A tyrosine flanked by a proline and a valine sits in a loop at the site studied here, on the endolytic peptidoglycan transglycosylase RlpA from Burkholderiales. The binder was an 89-residue miniprotein. Nothing was tested at the bench, so all structures and outcomes were computed.

Target sequence: MKRLRAFVCMILSCCLSTVYPASASDPHAKAKSTHERGIDRSGKPRKGEASYYGHKFYKKKMADGTRMNPQSDSAASKTLPLGTKARVTNLENGNSEVVQIRDRGPYVKDRIVDVSPQTADKLGIKKEGTAPVEVKPIEVPQPDGTVKPGTASR

Starting binder: MELLMEVEKNGVTIRKKRDDDGNLIIELQKNKAAVTFEFENGKAEGRGHGNVTKEILYEFKKVLNELSEEERKKVKEILDEFIKELENQ

Predicted structure:
Amino acid sequence: MKRLRAFVCMILSCCLSTVYPASASDPHAKAKSTHERGIDRSGKPRKGEASYYGHKFYKKKMADGTRMNPQSDSAASKTLPLGTKARVTNLENGNSEVVQIRDRGPYVKDRIVDVSPQTADKLGIKKEGTAPVEVKPIEVPQPDGTVKPGTASR
Amino acid sequence: MELLMEVEKNGVTIRKKRDDDGNLIIELQKNKAAVTFEFENGKAEGRGHGNVTKEILYEFKKVLNELSEEERKKVKEILDEFIKELENQ
């Protein structure tokens, strides 16, 4: 007989399916990566939407401590390690550009990468604002300081 | 990341999300343009995504009653700052 009452606070608001067991997790690394979209060092490609930095509305430094330069190869990813070199291919037109992951995000639904305004021009994204892309890592930093080749490194 | 709320009003999608550290993220989106507001330690910071025009920013300001009073105050302040930056261009 279990009497374990899940003590949902008032926030139970009931509409949320926000049950996460994370607070009681044990120390092994296994649990943390599943609750937070942890950093993916595998080098596997991803498909999703790309957009670009709203250059005038970027009020903070990127995650690597540098400021966004709209003419650079900087990009943001929620999951790729900072310092990753990756190829972004616009699946609608085949245009492709190499970027470096220097920032986190974007935190917009269905978007997997933000690129600089210049990269967006070269990819043909700027008029539409977004495009379906494939992101293929080329060089993936590892925790020990080495760099692992990704899928796009050949 | 956990979705807390999603509503649409006047063509603007409003989302509240919580990241893995428990920080609130608010997203205002119309079409392909979006502004996100990341709350941490009582402060909020905004980021624009895509072609965020002054017209879209004004539309975002019209839907702030969907936010709590504290959220609304900080979001409005940032939206006003973004509009002012466009007017100074």
């Amino acid at each position: 007989m279990k009497r374990l009452r899940a003590f949902v606070c008032m926030i139970l608001s009931c509409c949320l399916s926000t049950v996460y067991p994370a607070s009681a997790s044990d120390p092994h690394a296994k649990a943390k990566s599943t609750h937070e979209r942890g950093i993916d060092r595998s080098g596997k490609p991803r498909k999703g939407e790309a957009s670009y930095y709203g250059h005038k509305f970027y009020k903070k430094k990127m995650a690597d401590g540098t400021r966004m330069n709209p003419q650079s190869d900087s990009a943001a990813s929620k999951t790729l390690p900072l310092g990753t070199k990756a190829r972004v291919t616009n699946l609608e037109n085949g245009n492709s550009e190499v970027v470096q992951i220097r920032d986190r995000g974007p935190y917009v639904k269905d978007r997997i990468v933000d690129v600089s305004p210049q990269t967006a021009d070269k990819l043909g994204i700027k008029k539409e604002g977004t495009a379906p892309v494939e992101v293929k890592p080329i060089e993936v930093p590892q925790p020990d300081g080495t760099v692992k080749p990704g899928t796009a490194s050949r | 990341m956990e979705l807390l709320m999603e509503v649409e009003k006047n063509g603007v999608t409003i989302r509240k999300k919580r990241d893995d550290d428990g920080n609130l993220i608010i997203e205002l989106q119309k079409n392909k343009a979006a502004v996100t507001f990341e709350f941490e330690n009582g402060k909020a910071e905004g980021r624009g995504h895509g072609n965020v025009t002054k017209e879209i920013l004004y539309e975002f300001k019209k839907v702030l009653n969907e936010l709590s009073e504290e959220e609304r105050k900080k979001v409005k302040e940032i939206l006003d700052e973004f509009i002012k930056e466009l007017e100074n261009q």

In the starting model, the binder's fifth strand paired with the target's backbone around Tyr52 and Gly54, while its other strands met the target's loop from Pro106 to Lys109. Each round made replacements in the baseline, the best binder so far.

In round 1, with alanine 34 to glycine and phenylalanine 82 to tyrosine, the binder's predicted hold loosened. Ala34, in the fourth strand, had rested on the target's Val108, and Phe82, in the second helix, on its Phe57 and Lys59. The variant could not be placed reliably. Either the lost methyl or the added hydroxyl may have been responsible.

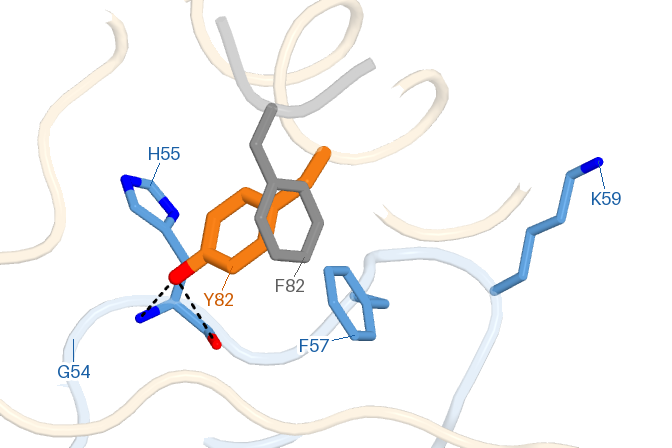
Phenylalanine 82 to tyrosine near the target's His55, Phe57 and Lys59, with the old side chain gray, the new one orange and the target blue. Dashes in these pictures mark polar contacts in a single prediction; the discussion ignores those that don't recur across predictions.

Round 2 combined alanine 34 to valine with glycine 46 to tryptophan, and the variant was predicted to bind worse than the baseline. Gly46, in the fifth strand, had only grazed the target's Phe57 and Lys59. No dependable pose emerged; both replacements added bulk, so crowding was plausible.

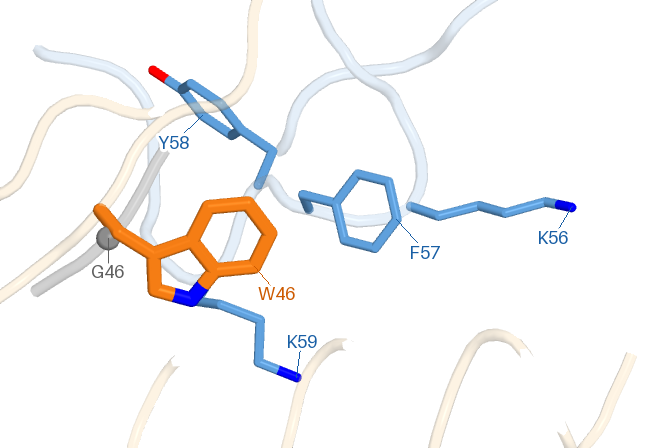
Glycine 46 to tryptophan, laid onto the earlier pose beside the target's Phe57, Tyr58 and Lys59.

With lysine 62 to glutamate in round 3, the modelled interaction lost strength, and the pose became uncertain. This first-helix position had no lasting contact with the target, so contacts did not explain the result.

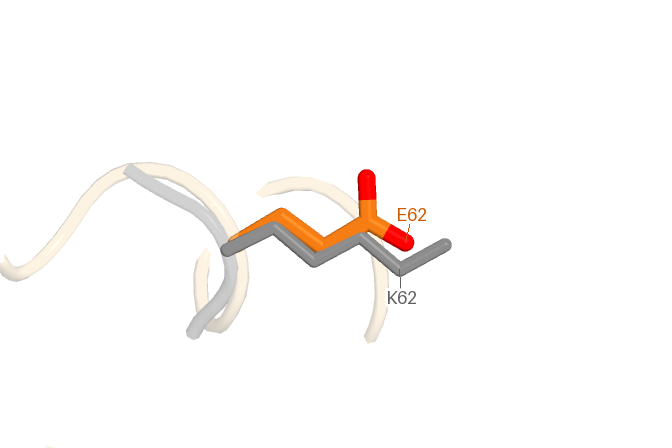
Lysine 62 to glutamate, with no target residue close enough to draw.

My read on round 4, asparagine 51 to proline, was a large predicted gain in affinity. The asparagine, in the loop after the fifth strand, had just brushed the target's Tyr52; proline settled against its Gly129. The backbone of binder Gly50 gained a hydrogen bond to target Ser51, although binder Glu38 lost its salt bridge to target Lys60. Proline restricts the backbone and may have held this loop in a suitable shape. This became the baseline.

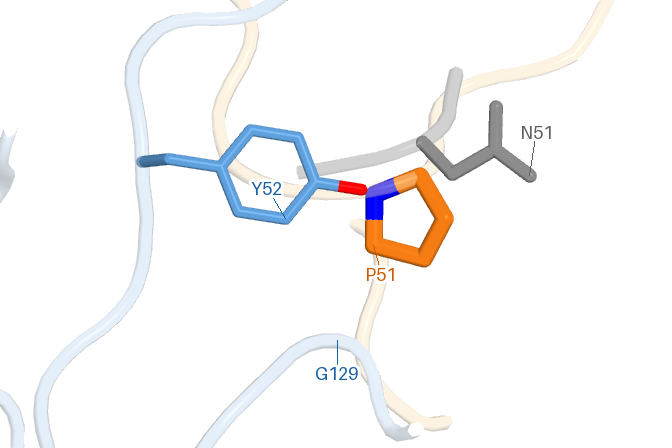
Asparagine 51 to proline, with the target's Tyr52 and Gly129.

In round 5, scoring arginine 47 to tyrosine with histidine 49 to tryptophan suggested much poorer binding. In the fifth strand, Arg47 had formed a salt bridge with the target's Asp103 and a hydrogen bond to its Arg104 backbone. His49 had lain against target Pro106 and Val108 while hydrogen bonding to Asp114. The tyrosine leaned on target Lys60, the tryptophan reached from Tyr53 to Asp114, and the pose shifted. Aromatic packing apparently could not make up for the lost polar bonds.

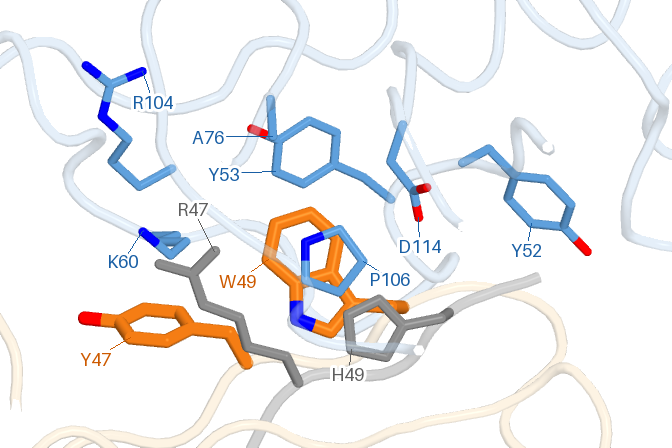
Arginine 47 to tyrosine and histidine 49 to tryptophan, with the target's Tyr53, Lys60, Arg104, Pro106 and Asp114.

Histidine 49 to arginine, alone in round 6, likely disfavored complex formation strongly. The model found no trustworthy pose. Arginine could in principle pair with the target's Asp114, but it was perhaps too long for the space beside Pro106 and Val108.

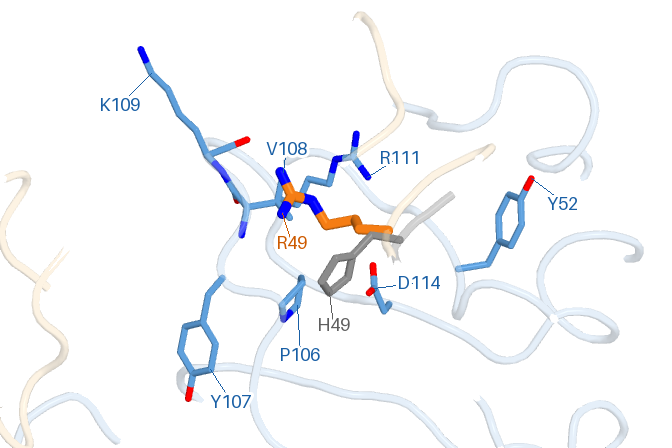
Histidine 49 to arginine, laid onto the earlier pose near the target's Pro106, Val108 and Asp114.

With lysine 17 to tyrosine and glycine 46 to phenylalanine in round 7, the predicted hold loosened sharply. Lys17, in the second strand, had hydrogen bonded to the target's Tyr107 backbone; tyrosine scarcely reached Tyr107 or Lys109. Phe46 met target Phe57, but the backbone bond Gly46 made to Lys60 in this baseline disappeared, as did that from binder Gly50 to target Ser51. The ring may have disturbed the strand pairing.

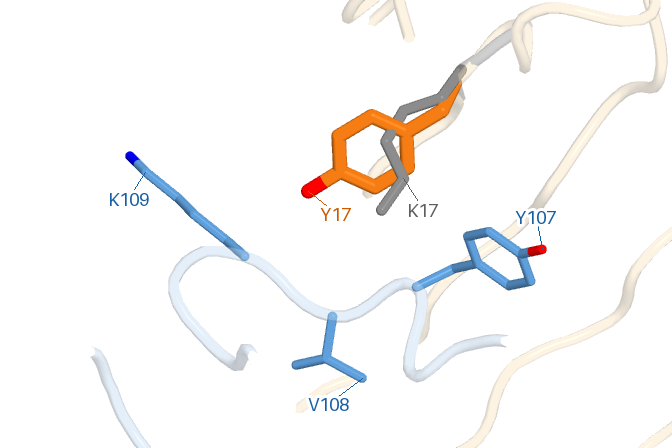
Lysine 17 to tyrosine, with the target's Tyr107, Val108 and Lys109.

Round 8 paired aspartate 19 to arginine with phenylalanine 82 to methionine, and according to the prediction the variant bound better. Neither old residue held a steady contact in this baseline. Arg19, in the second strand, lay against the target's Tyr107 and hydrogen bonded to it, while flexible Met82 fitted against its Phe57. Either could have helped, and both were carried forward.

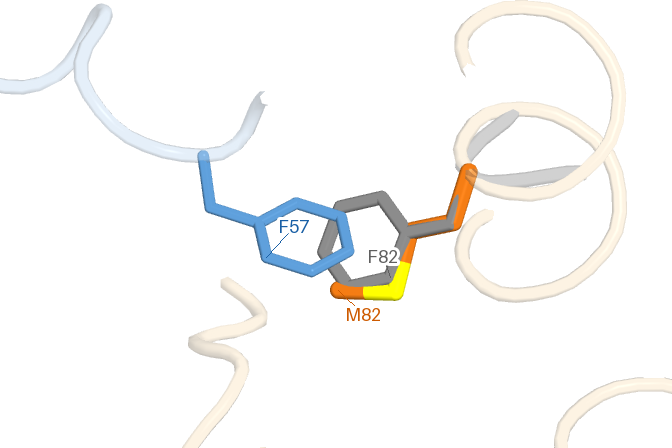
Phenylalanine 82 to methionine, with the target's Phe57.

With glutamate 27 to aspartate in round 9, the computed interaction weakened. Glu27, in the third strand, had packed against the target's Val108, whereas aspartate only skimmed Tyr107. The charge was unchanged, so shorter reach was the probable cause.

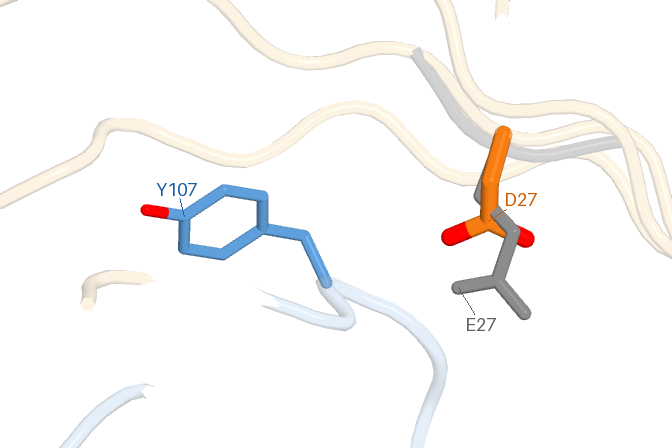
Glutamate 27 to aspartate, with the old binder laid onto the new pose beside the target's Tyr107.

My read on round 10, glutamate 8 to lysine, was no real difference in predicted affinity. Neither side chain at this first-strand position engaged the target, and the baseline stayed.

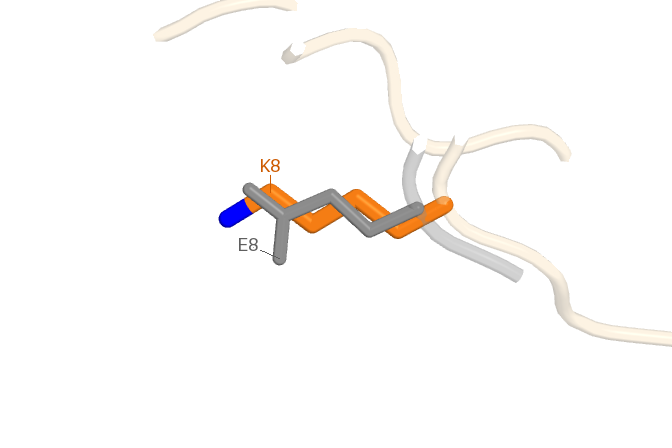
Glutamate 8 to lysine, with no target residue within drawing distance.

In round 11, scoring lysine 32 to isoleucine suggested far poorer binding. Isoleucine kept this loop residue's backbone bond to the target's Arg111 and its packing on Gly129 and Thr130. It lost the hydrogen bond to Thr130, however, and binder Pro51 left Gly129. A long side chain with a polar tip seemed to matter here.

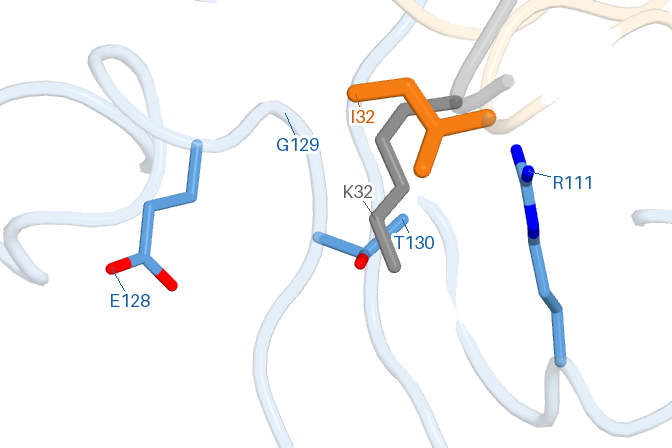
Lysine 32 to isoleucine, with the target's Arg111, Gly129 and Thr130.

Arginine 19 to valine with histidine 49 to asparagine, in round 12, likely set complex formation well back. Valine hardly reached the target's Tyr107. Asparagine preserved the bond to target Asp114 and the contact with Val108, but missed Pro106. Either smaller side chain could have cost useful packing.

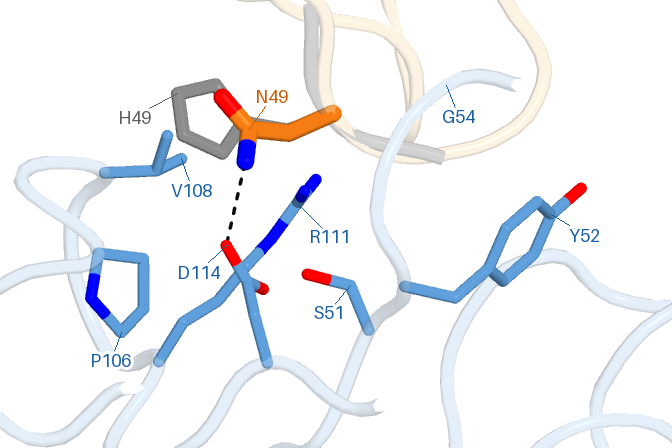
Histidine 49 to asparagine, with the target's Pro106, Val108 and Asp114.

With histidine 49 to leucine and glycine 50 to tryptophan in round 13, the predicted hold became much looser, leaving no reliable pose. Leucine's side chain could not hydrogen bond to the target's Asp114, and tryptophan may have obstructed the backbone pairing that Gly50 made with target Tyr52.

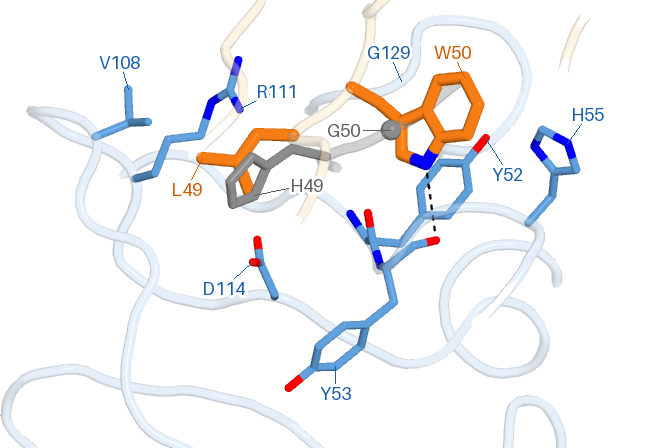
Histidine 49 to leucine and glycine 50 to tryptophan, with the target's Tyr52, Val108 and Asp114.

Round 14 tried histidine 49 to arginine on the newer baseline, and the variant was predicted to bind far worse. Again the pose was unresolved, which supported the inference that histidine's compact, polar ring suited the space by the target's Asp114.

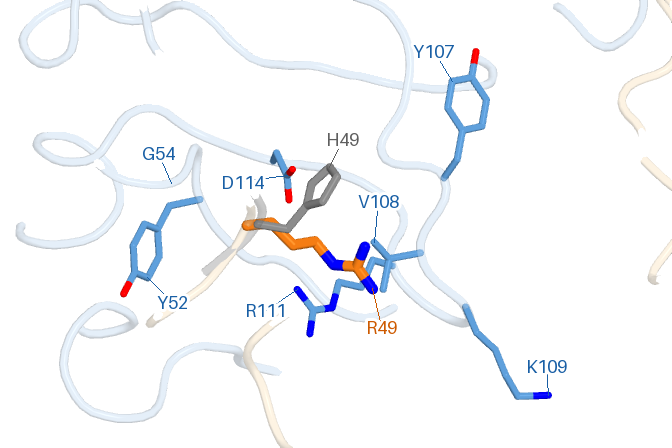
Histidine 49 to arginine, laid onto the earlier pose near the target's Tyr52, Val108 and Asp114.

With lysine 17 to histidine and arginine 18 to lysine in round 15, the modelled interaction gained strength. His17 gave up the bond to the target's Tyr107 backbone and only brushed Tyr107 and Lys109; position 18 stayed out of contact. Elsewhere, binder Glu27 gained a hydrogen bond to the target's Lys109 backbone, and binder Met82 moved from target Phe57 to His55. The benefit therefore seemed indirect. Both replacements entered the baseline.

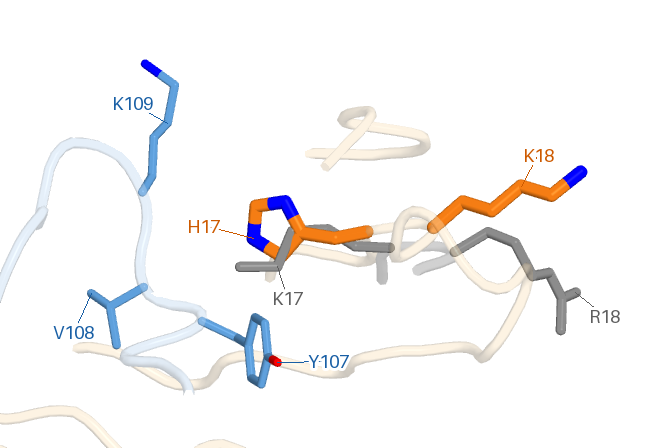
Lysine 17 to histidine and arginine 18 to lysine, with the target's Tyr107, Val108 and Lys109.

My read on round 16, arginine 19 to aspartate with glycine 46 to phenylalanine, was a large predicted loss in affinity. No convincing pose remained. The variant removed the arginine that lay on the target's Tyr107 and put bulk where Gly46 had no steady contact, and these effects could not be separated.

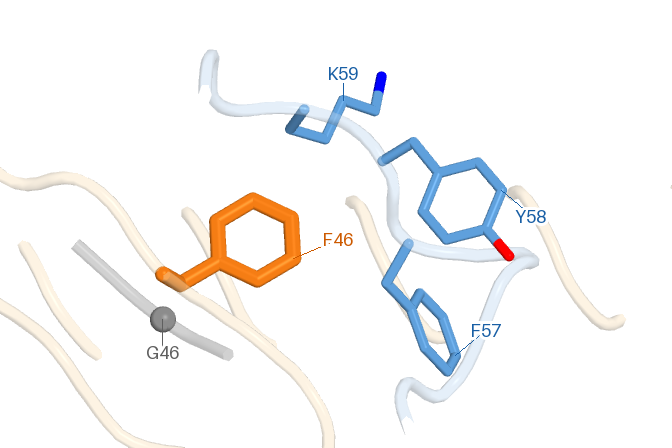
Glycine 46 to phenylalanine, with the target's Phe57, Tyr58 and Lys59.

In round 17, scoring histidine 17 to aspartate suggested much poorer binding. The light contact with the target's Tyr107 and Lys109 vanished, binder Arg15 sat close to the like-charged target Lys109, and binder Met82 returned from His55 to Phe57. Position 17 apparently influenced how its neighbors were seated.

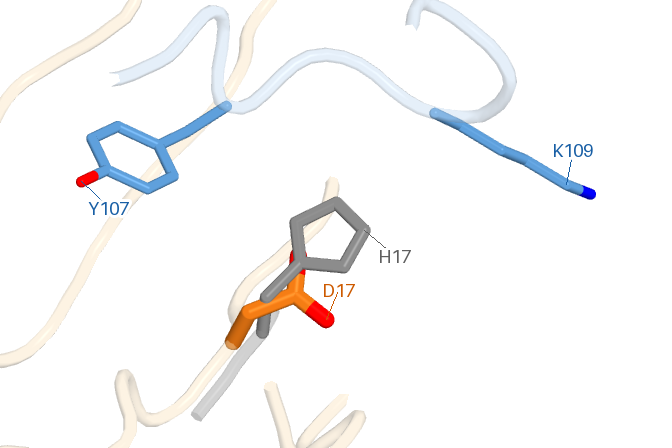
Histidine 17 to aspartate, with the target's Tyr107 and Lys109.

Arginine 15 to alanine with glutamate 27 to glutamine, in round 18, likely weakened the complex greatly. Alanine lost the second-strand arginine's packing on the target's Lys109. Glutamine still touched Val108 but bonded to the backbone of Tyr107 instead of Lys109. Binder Arg19 and Glu38 also left target Tyr107, and Met82 left His55, suggesting a wider disturbance.

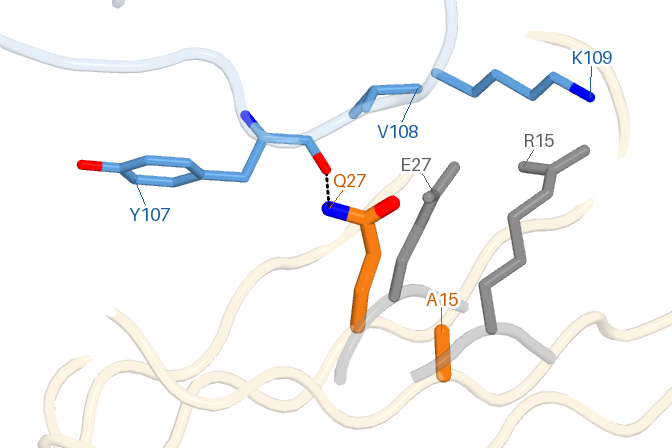
Arginine 15 to alanine and glutamate 27 to glutamine, with the target's Tyr107, Val108 and Lys109.

The best design was the round 15 baseline, carrying His17, Lys18, Arg19, Pro51 and Met82. Its interface was modelled confidently, and it was predicted to bind far better than the start.

Final binder: MELLMEVEKNGVTIRKHKRDDGNLIIELQKNKAAVTFEFENGKAEGRGHGPVTKEILYEFKKVLNELSEEERKKVKEILDEMIKELENQ

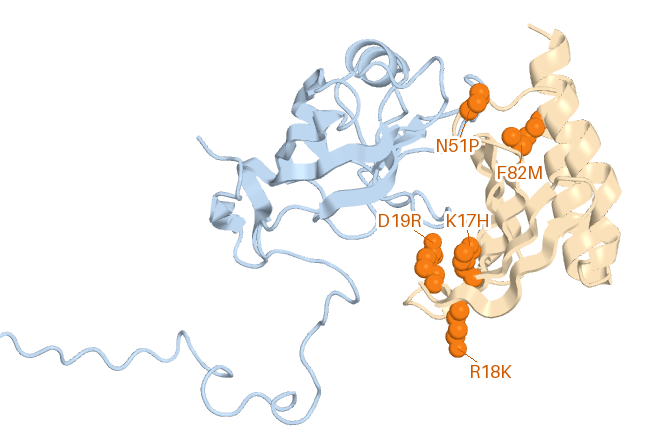
The final complex, with the target pale blue, the binder pale orange and the side chains that differ from the start as orange spheres.

Overall, the predictions favored a binder that paired Gly48 and Gly50 with the backbone of the target's Gly54 and Tyr52, followed by a rigid Pro51 against Gly129. They favored histidine at 49, able both to pack on target Pro106 and Val108 and to bond to Asp114, and a long, polar Lys32 at target Thr130. Binder Arg47 supplied a positive charge for target Asp103. Around the target's Tyr107 to Lys109 loop, they preferred the reach of Glu27 and, with less certainty about individual credit, Arg15, His17, Arg19 and a small Ala34. Binder Met1, Ile25 and Glu38 also covered Tyr107, while the helix bearing Met82 lay on target His55.

The predictions argued against arginine at 49, aspartate at 17 or 27, isoleucine at 32 and glutamate at 62. Bulky rings at 46 or 50 also looked best avoided, although these were only tried alongside other replacements.